# Recognising a strand edge and a helix on a PH domain protein

An exposed β-strand offers backbone hydrogen bonds that many sequences could satisfy, so a partner has to earn its specificity from the surrounding side chains. The site considered here, on a PH domain-containing protein from Saprolegniaceae, set such a strand beside a helix and a loop bearing aromatic rings. Arginines and a lysine lay among the nonpolar groups, and a 63-residue minibinder had to accommodate both kinds of chemistry.

Target sequence, possibly one domain of the protein: MVHDGFLIRHAGKKAHVCFFRLEEGYLKYYANDKLIGDLRLSGCRVSVKAHRRDDHVQNTFRIETQRVLVKDRTYTLAPPEMLELTAATTEARSLWGRAILTWQRRYFAEPASLSPSEHEATRAALEAIVKTSLKPLGSPSRYFITLPSRSLRKSLSSTFHFPPSTRSQTPVLTFTLPTHAPVTIAS

Starting binder sequence: MIEISFWDLGKYGPIVQIFKDDSLILLAKISDKIAKQFTLKDGKQTEKEITIKEAQEIVDKYL

Folding the sequences together gives this model.
């Protein structure tokens, strides 16, 4: 089962409604039925938190991801990537947070799917928010609710050169807490 | 402010963290059948086994 739905994507000072699909460790998003970007969750530290906007648009949250790099049982983090998203309702925002947890499907229960009519109602509500309360990024997108249900791609077979680490780091199996005390997680 | 973080460590399963106003609410390692909750008190780290369902209920409370 794939978790998907419409969200407002904030791109700088502008915003647009996109269709989001959580698929095999990626959060992919589409405009006009075309894939326009993604956010990798697999192999990453994924952070989700609510965000209060200055324009008073409600139900906004941020997803931040950092690739986890491992050497000799030590972990370091690559520079972050981020999405700022607005859901149609508070419940939808909470369900998206839970969907991120269920992307692995082995540990937590998955949230319920929306029907096609519920998706369209969500899209219309979000388009109204963009029109009345935000600065649109382009024209309102048109969607035909016949998006591909699955892709069986060998998508990650290519190896890329990683840039040199921006910091000299030794990966560690401990986590640094905001209280500055490390916590060791034994294997 | 609530922050939920997940670390994908491959075959070891996720590490889950929840902070509320910079206070640690949950630090757990999730496996296929159980979760290990870690606490740090007076510089001493201890661990406690909880169910996957208990871990999910804690996370859901702060979503």
């Amino acid at each position: 089962m794939v978790h998907d739905g419409f969200l407002i994507r904030h791109a700088g000072k502008k915003a647009h409604v996109c269709f989001f699909r959580l698929e095999e460790g990626y959060l992919k998003y589409y405009a006009n039925d075309k894939l326009i970007g993604d956010l990798r969750l697999s192999g990453c530290r994924v952070s989700v938190k609510a965000h209060r906007r200055d324009d008073h648009v409600q139900n906004t949250f941020r997803i931040e991801t950092q690739r986890v790099l491992v050497k000799d049982r030590t972990y370091t983090l690559a520079p972050p990537e981020m999405l700022e998203l607005t859901a149609a309702t508070t419940e939808a925002r909470s369900l998206w947070g839970r969907a991120i947890l269920t992307w692995q499907r082995r540990y937590f229960a998955e949230p319920a799917s929306l029907s096609p009519s519920e998706h369209e109602a969500t899209r219309a509500a979000l388009e109204a928010i963009v029109k009345t309360s935000l600065k649109p990024l382009g024209s309102p997108s048109r969607y035909f609710i016949t998006l591909p249900s699955r892709s069986l791609r060998k998508s990650l077979s290519s190896t890329f050169h990683f840039p040199p680490s921006t910091r000299s780091q030794t990966p560690v199996l401990t986590f640094t807490l905001p209280t500055h005390a490390p916590v060791t997680i034994a294997s | 402010m609530i922050e939920i973080s997940f670390w994908d460590l491959g075959k070891y399963g996720p590490i889950v963290q929840i902070f509320k106003d910079d206070s640690l609410i949950l630090l757990a390692k999730i496996s296929d059948k159980i979760a290990k909750q870690f606490t740090l008190k007076d510089g001493k780290q201890t661990e406690k086994e909880i169910t996957i369902k208990e871990a999910q209920e804690i996370v859901d409370k702060y979503l």

All structures and outcomes here came from computation, with each verdict resting on a modelled interface and none on an experiment.

In the starting model, the binder's first strand paired with the target's backbone at Cys44, Val46 and Val48. The binder's helix lay against target Arg98 and Phe108, and its terminal Leu63 rested on the target's helix. Each trial applied one or more swaps to the running best and was compared with it.

## The binder's helix and C-terminus

Trial 1, D60Y, was predicted to be deleterious. Asp60, in the binder's helix, had packed against target Arg98 and formed a salt bridge with it. Tyrosine lacks the negative charge, and the variant could not be placed on the target with confidence. The ion pair may have helped to locate the helix in this design, which remained the running best.

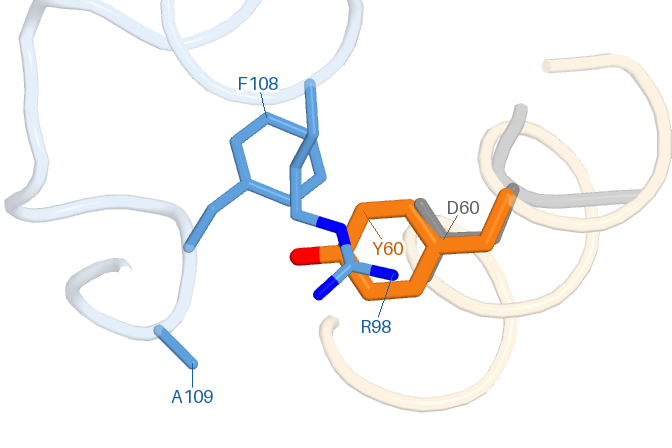
D60Y is shown near target Arg98, Phe108 and Ala109, with the old side chain in gray, the new one in orange and target residues in blue. Here and below, any dashes link polar atoms that lie close in one sampled model; only those that persist from model to model count as bonds in the text.

Trial 2 combined L24M, D60F and L63D, and was predicted to be strongly deleterious. Leu24, in the binder's third strand, had only grazed target Leu177, whereas Asp60 had paired with Arg98 and Leu63 had lain against Ser94, Gly97 and Arg98. No reliable binding mode emerged. Losing a salt bridge and replacing a nonpolar contact with a charge were both plausible costs, but the swaps could not be judged separately.

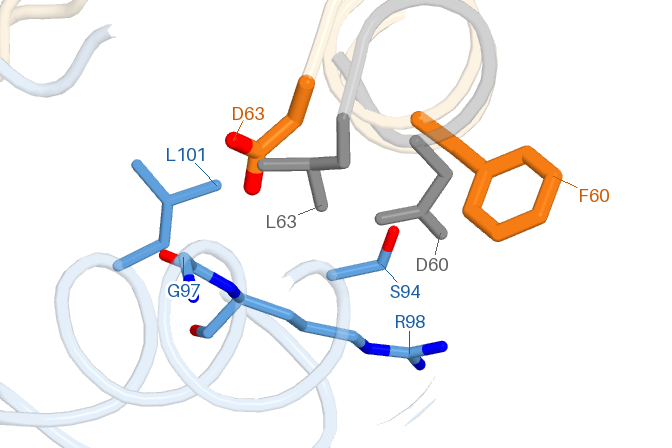
L63D and D60F are shown with target Ser94, Gly97, Arg98 and Leu101, with the variant superimposed on the earlier design's pose.

In trial 3, the helix swap V59I was predicted to be beneficial. Val59 had touched target Phe108, yet the larger isoleucine made no persistent target contact in this model. Binder Ile30 gained a contact with Phe108, while binder Gln56 lost its hydrogen bond to the backbone of target Ala109. The extra methylene may have adjusted the packing around the aromatic ring indirectly. This variant became the running best.

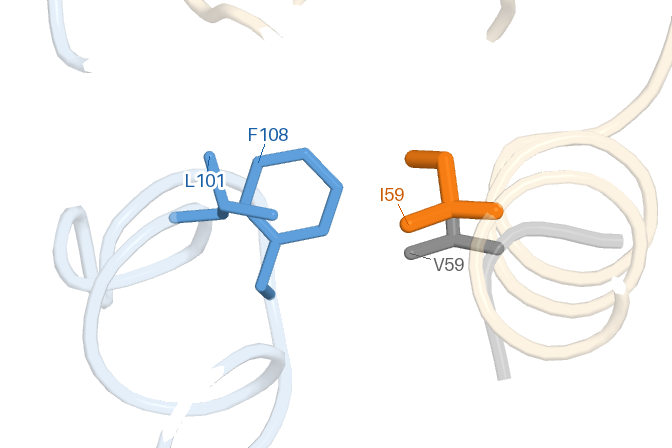
V59I is shown beside target Leu101 and Phe108.

L63W, in trial 4, was predicted to be deleterious. The indole at the binder's C-terminus reached further than leucine had, touching target Val48, Lys49, Ala50, Phe61, Arg93, Ser94 and Gly97, and hydrogen bonding to the Ser94 backbone. It no longer touched Arg98. Elsewhere, binder Phe6 lost target Thr102 and Phe108, and binder Asp32 lost its salt bridge with target Arg106. In this setting, the local gain seemed to come at the expense of the wider interface.

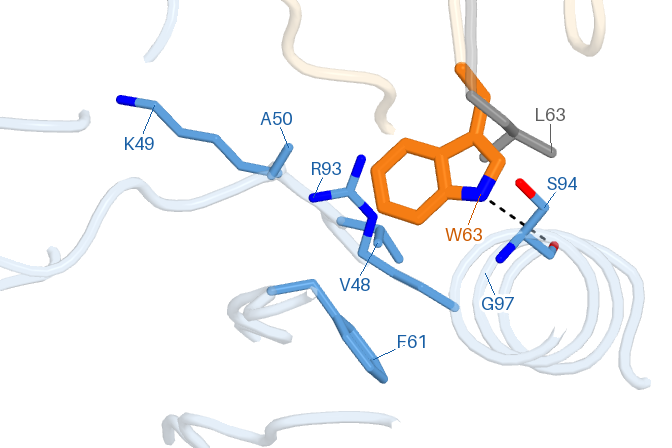
L63W is shown among target Val48, Lys49, Ala50, Phe61, Arg93, Ser94 and Gly97.

Trial 5 repeated D60Y, now alongside Ile59, and the swap was predicted to be strongly deleterious. Asp60 had still been paired with target Arg98, and its replacement again left the docking uncertain. Whatever Ile59 contributed, it apparently did not compensate for this change.

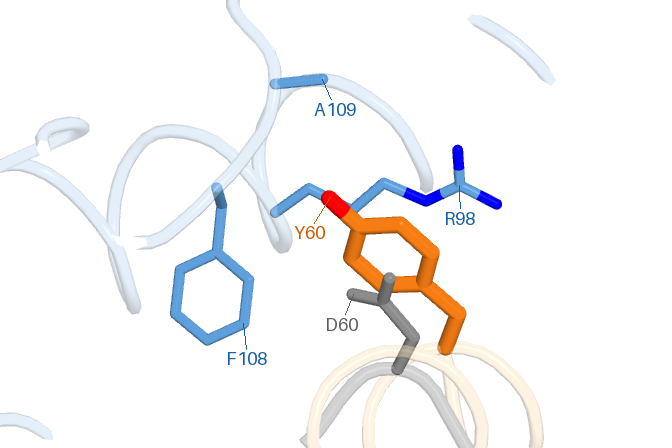
D60Y is shown with target Arg98, Phe108 and Ala109.

## The paired strand and the helical flank

Trial 6 made the swap S5L in the binder's first strand and was predicted to be strongly deleterious. Ser5 had fitted against target Arg45 and Ser47, in the middle of the strand pairing. With leucine, the model found no dependable arrangement of the complex. A branched, nonpolar side chain may have been too bulky for this polar spot, where the backbones had to approach closely.

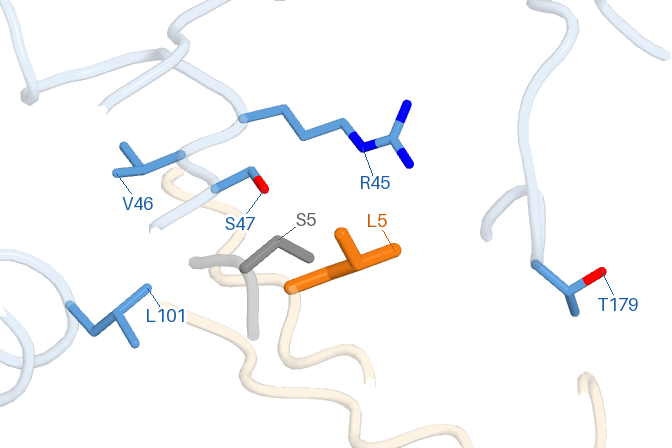
S5L is shown near target Arg45, Val46, Ser47, Leu101 and Thr179.

For trial 7, D60A, the effect was predicted to be strongly deleterious. Alanine removed the carboxylate that had paired with target Arg98, and no trustworthy pose remained. Because alanine adds no bulk, crowding by an aromatic ring could not be the whole explanation at position 60. The designs tested so far appeared to depend on the interaction with Arg98.

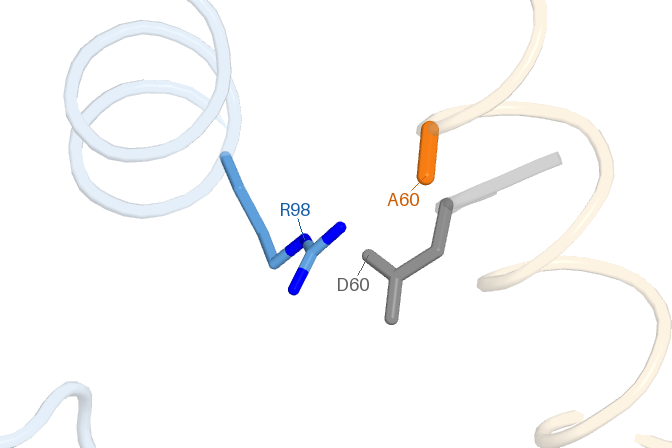
D60A is shown opposite target Arg98.

Trial 8, I30D, was also predicted to be strongly deleterious. Ile30, in the binder's third strand, had packed on target Tyr107 and Phe108. Asp30 kept Tyr107 and hydrogen bonded to it through its own backbone, but lost Phe108, and the binder shifted. Binder Ser5 traded its packing on target Arg45 and Ser47 for a hydrogen bond to Arg45. Binder Phe6 moved from Thr102 to Gln104, and Trp7 gained Tyr75. The new contacts probably did not repay the cost of placing a charge against an aromatic patch.

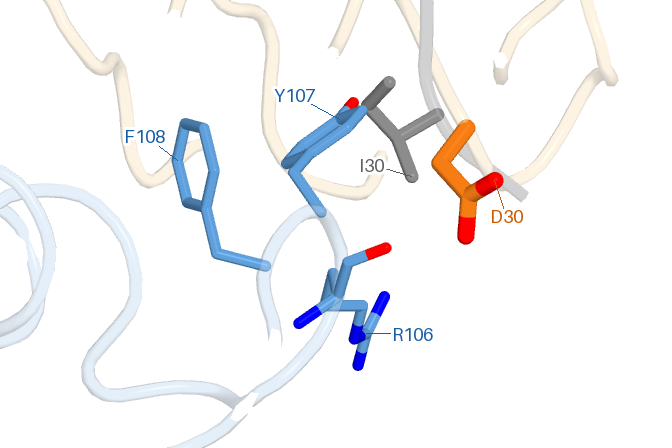
I30D is shown beside target Arg106, Tyr107 and Phe108.

Together, Q45N, I52V and L63Y were predicted to be strongly deleterious in trial 9. Binder Gln45, in the fifth strand, had held no stable target contact in the running best. Ile52, in the helix, had packed on target Phe108, and Leu63 had lain against the target's helix. The variant gave no convincing pose. Shortening Ile52 or enlarging the terminal residue could have disturbed the fit, but no swap was isolated.

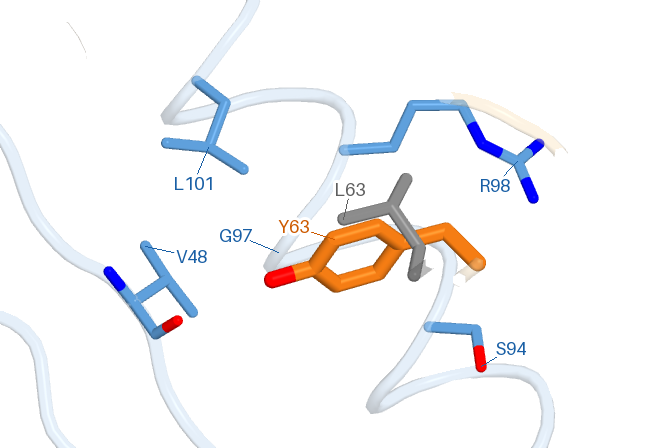
L63Y is shown near target Val48, Ser94, Gly97, Arg98 and Leu101.

## The binder's sheet and adjoining loop

Trial 10, L26F, was predicted to be strongly beneficial. Neither leucine nor phenylalanine at this position in the binder's third strand made lasting contact with the target, and the only gain was packing between binder Glu3 and target Ser47. The contacts did not explain so large an effect, although the ring may have improved the binder's internal packing. Phe26 joined Ile59 in the running best.

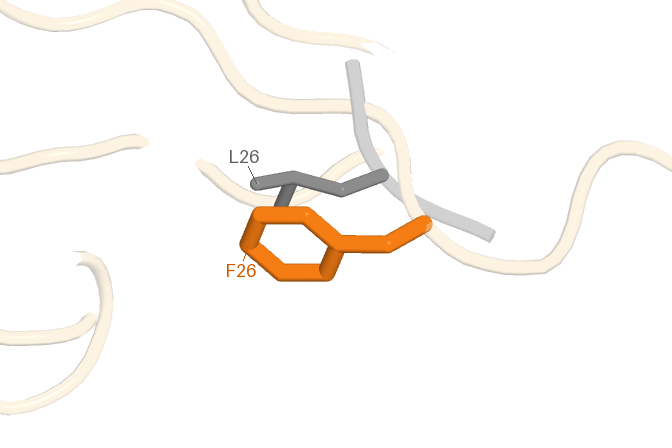
L26F is shown with no target residue close enough to be drawn.

The loop swap L9G, in trial 11, was predicted to be strongly deleterious. Leu9, just beyond the binder's first strand, had packed against target Val68 and Tyr75. Glycine removed that nonpolar side chain and would also have made the loop more flexible. Either effect could have accounted for the absence of a well-defined complex.

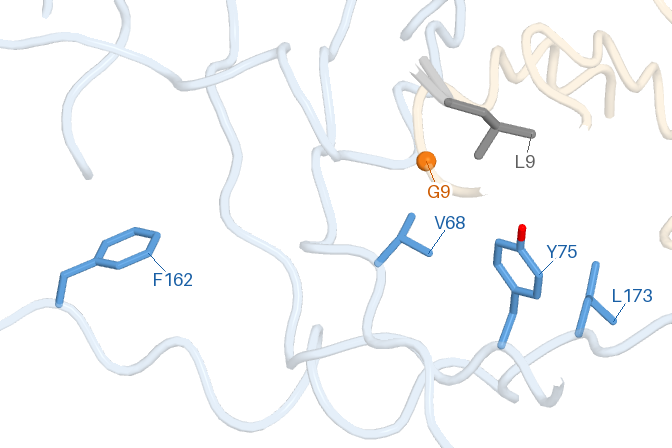
L9G is shown near target Val68, Tyr75, Phe162 and Leu173.

Trial 12 brought together W7F, K36Q and Q56V, a set predicted to be strongly deleterious. Trp7, in the binder's first strand, had spanned target Arg45, Val68, Leu77 and Leu173. Lys36, in the fourth strand, had no consistent target partner, and Gln56, in the helix, had touched Arg98. The variant could not be docked reliably. Shrinking the indole was a reasonable suspect, but valine's poor helix propensity could also have mattered.

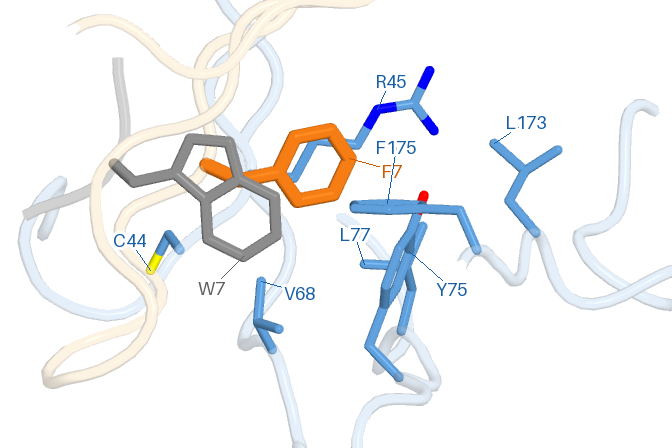
W7F is shown among target Cys44, Arg45, Val68, Tyr75, Leu77, Leu173 and Phe175.

In trial 13, I2L was predicted to be strongly deleterious. Both isomers, near the start of the binder's first strand, only brushed target Val48, Lys49 and Ala50, so the contacts offered no explanation. β-Branched residues generally suit strands, and isoleucine may have supported the local fold better.

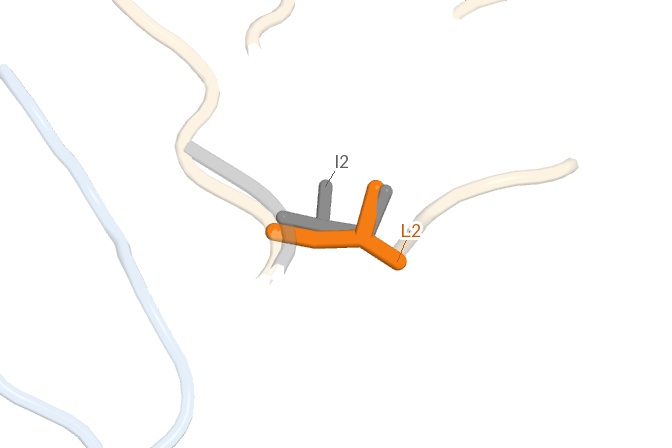
I2L is shown with no target residue near enough to appear.

## The target's helix and strand edge

Trial 14 combined G13P, D60Y and L63W, and was predicted to be beneficial. Gly13, in a binder loop, had lightly touched target Tyr107, while Pro13 had no regular target contact. Tyr60 gave up the salt bridge but packed on target Arg98 and hydrogen bonded to it through its own backbone. Trp63 again left Arg98 for Val48, Lys49, Ala50, Phe61, Ser94 and Gly97, this time hydrogen bonding to the Arg93 backbone. Binder Phe6 gained target Trp103 and Gln104 but lost Leu101, Trp7 exchanged Val68 for Tyr75, and Glu3 lost its packing on Ser47.

D60Y and L63W had each been predicted to be deleterious alone, in designs lacking Phe26. The two rings may have complemented each other, proline may have stiffened the loop, or Phe26 may have changed what the fold tolerated. None could take individual credit, and all three swaps entered the running best.

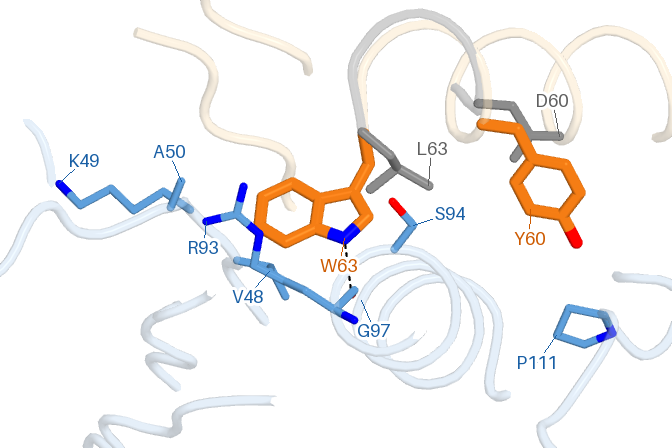
L63W and D60Y are shown with target Val48, Lys49, Ala50, Arg93, Ser94, Gly97 and Pro111.

The swaps of trial 15, I4Y, Q17H and Q45V, were predicted to be strongly deleterious. In the binder's first strand, Tyr4 kept Ile4's backbone pairing with target Val48 and its packing on Leu101, and added a hydrogen bond from its backbone to Ser47. Binder position 17, in the second strand, stayed out of steady contact, while Val45 lost the contact Gln45 had made with target Pro182. The binder shifted, separating its Ser5 from target Ser47 and its Phe6 and Asp8 from Trp103. The larger ring at position 4 may have displaced the strand, though it was not tested alone.

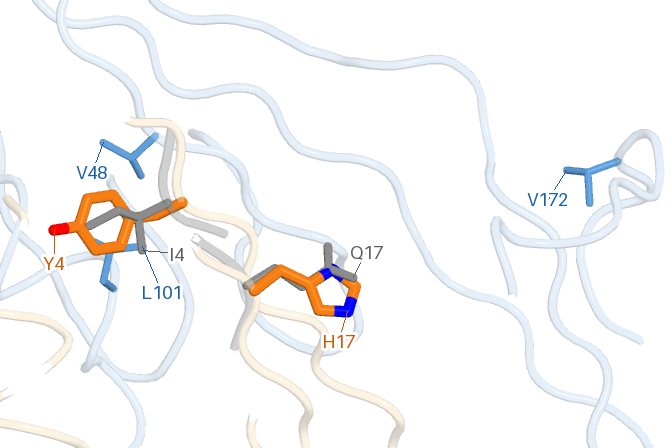
I4Y and Q17H are shown with target Val48, Leu101 and Val172.

## What the target wants from a binder

The best design overall came from trial 14 and carried G13P, L26F, V59I, D60Y and L63W. Its interface was modelled with confidence and was predicted to be far better than the starting one.

Final binder sequence: MIEISFWDLGKYPPIVQIFKDDSLIFLAKISDKIAKQFTLKDGKQTEKEITIKEAQEIIYKYW

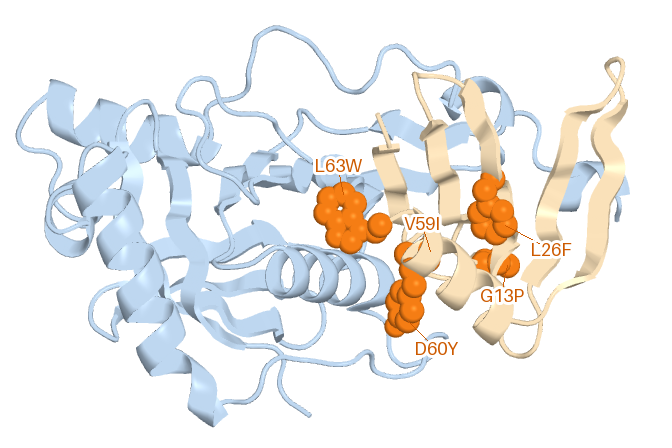
The final complex is shown with the target in pale blue, the binder in pale orange and the side chains that differ from the start as orange spheres.

The predictions favored a strand that paired with target Val48, Val46 and Cys44 through binder Ile4, Phe6 and Asp8. Along it, they favored a small residue at position 5 and a nonpolar side chain at position 9. Trp7 lay across target Arg45, Tyr75 and Leu77, although its replacement was never tested alone. Binder Glu3 and Asp32 supplied salt bridges to target Arg45 and Arg106.

Around target Tyr107 and Phe108, the models favored nonpolar packing from binder Ile30, Ile52 and Ile59, the last of which touched Leu101, Thr102 and Phe108 in the final complex. Beside the target's helix, they supported either Asp60 with Leu63, or Tyr60 with Trp63 in the company of Pro13 and Phe26. Phe26 and Ile2 were preferred despite little or no target contact.

The predictions argued against leucine at binder positions 2 and 5, glycine at 9, aspartate at 30, and replacing Asp60 or Leu63 in isolation.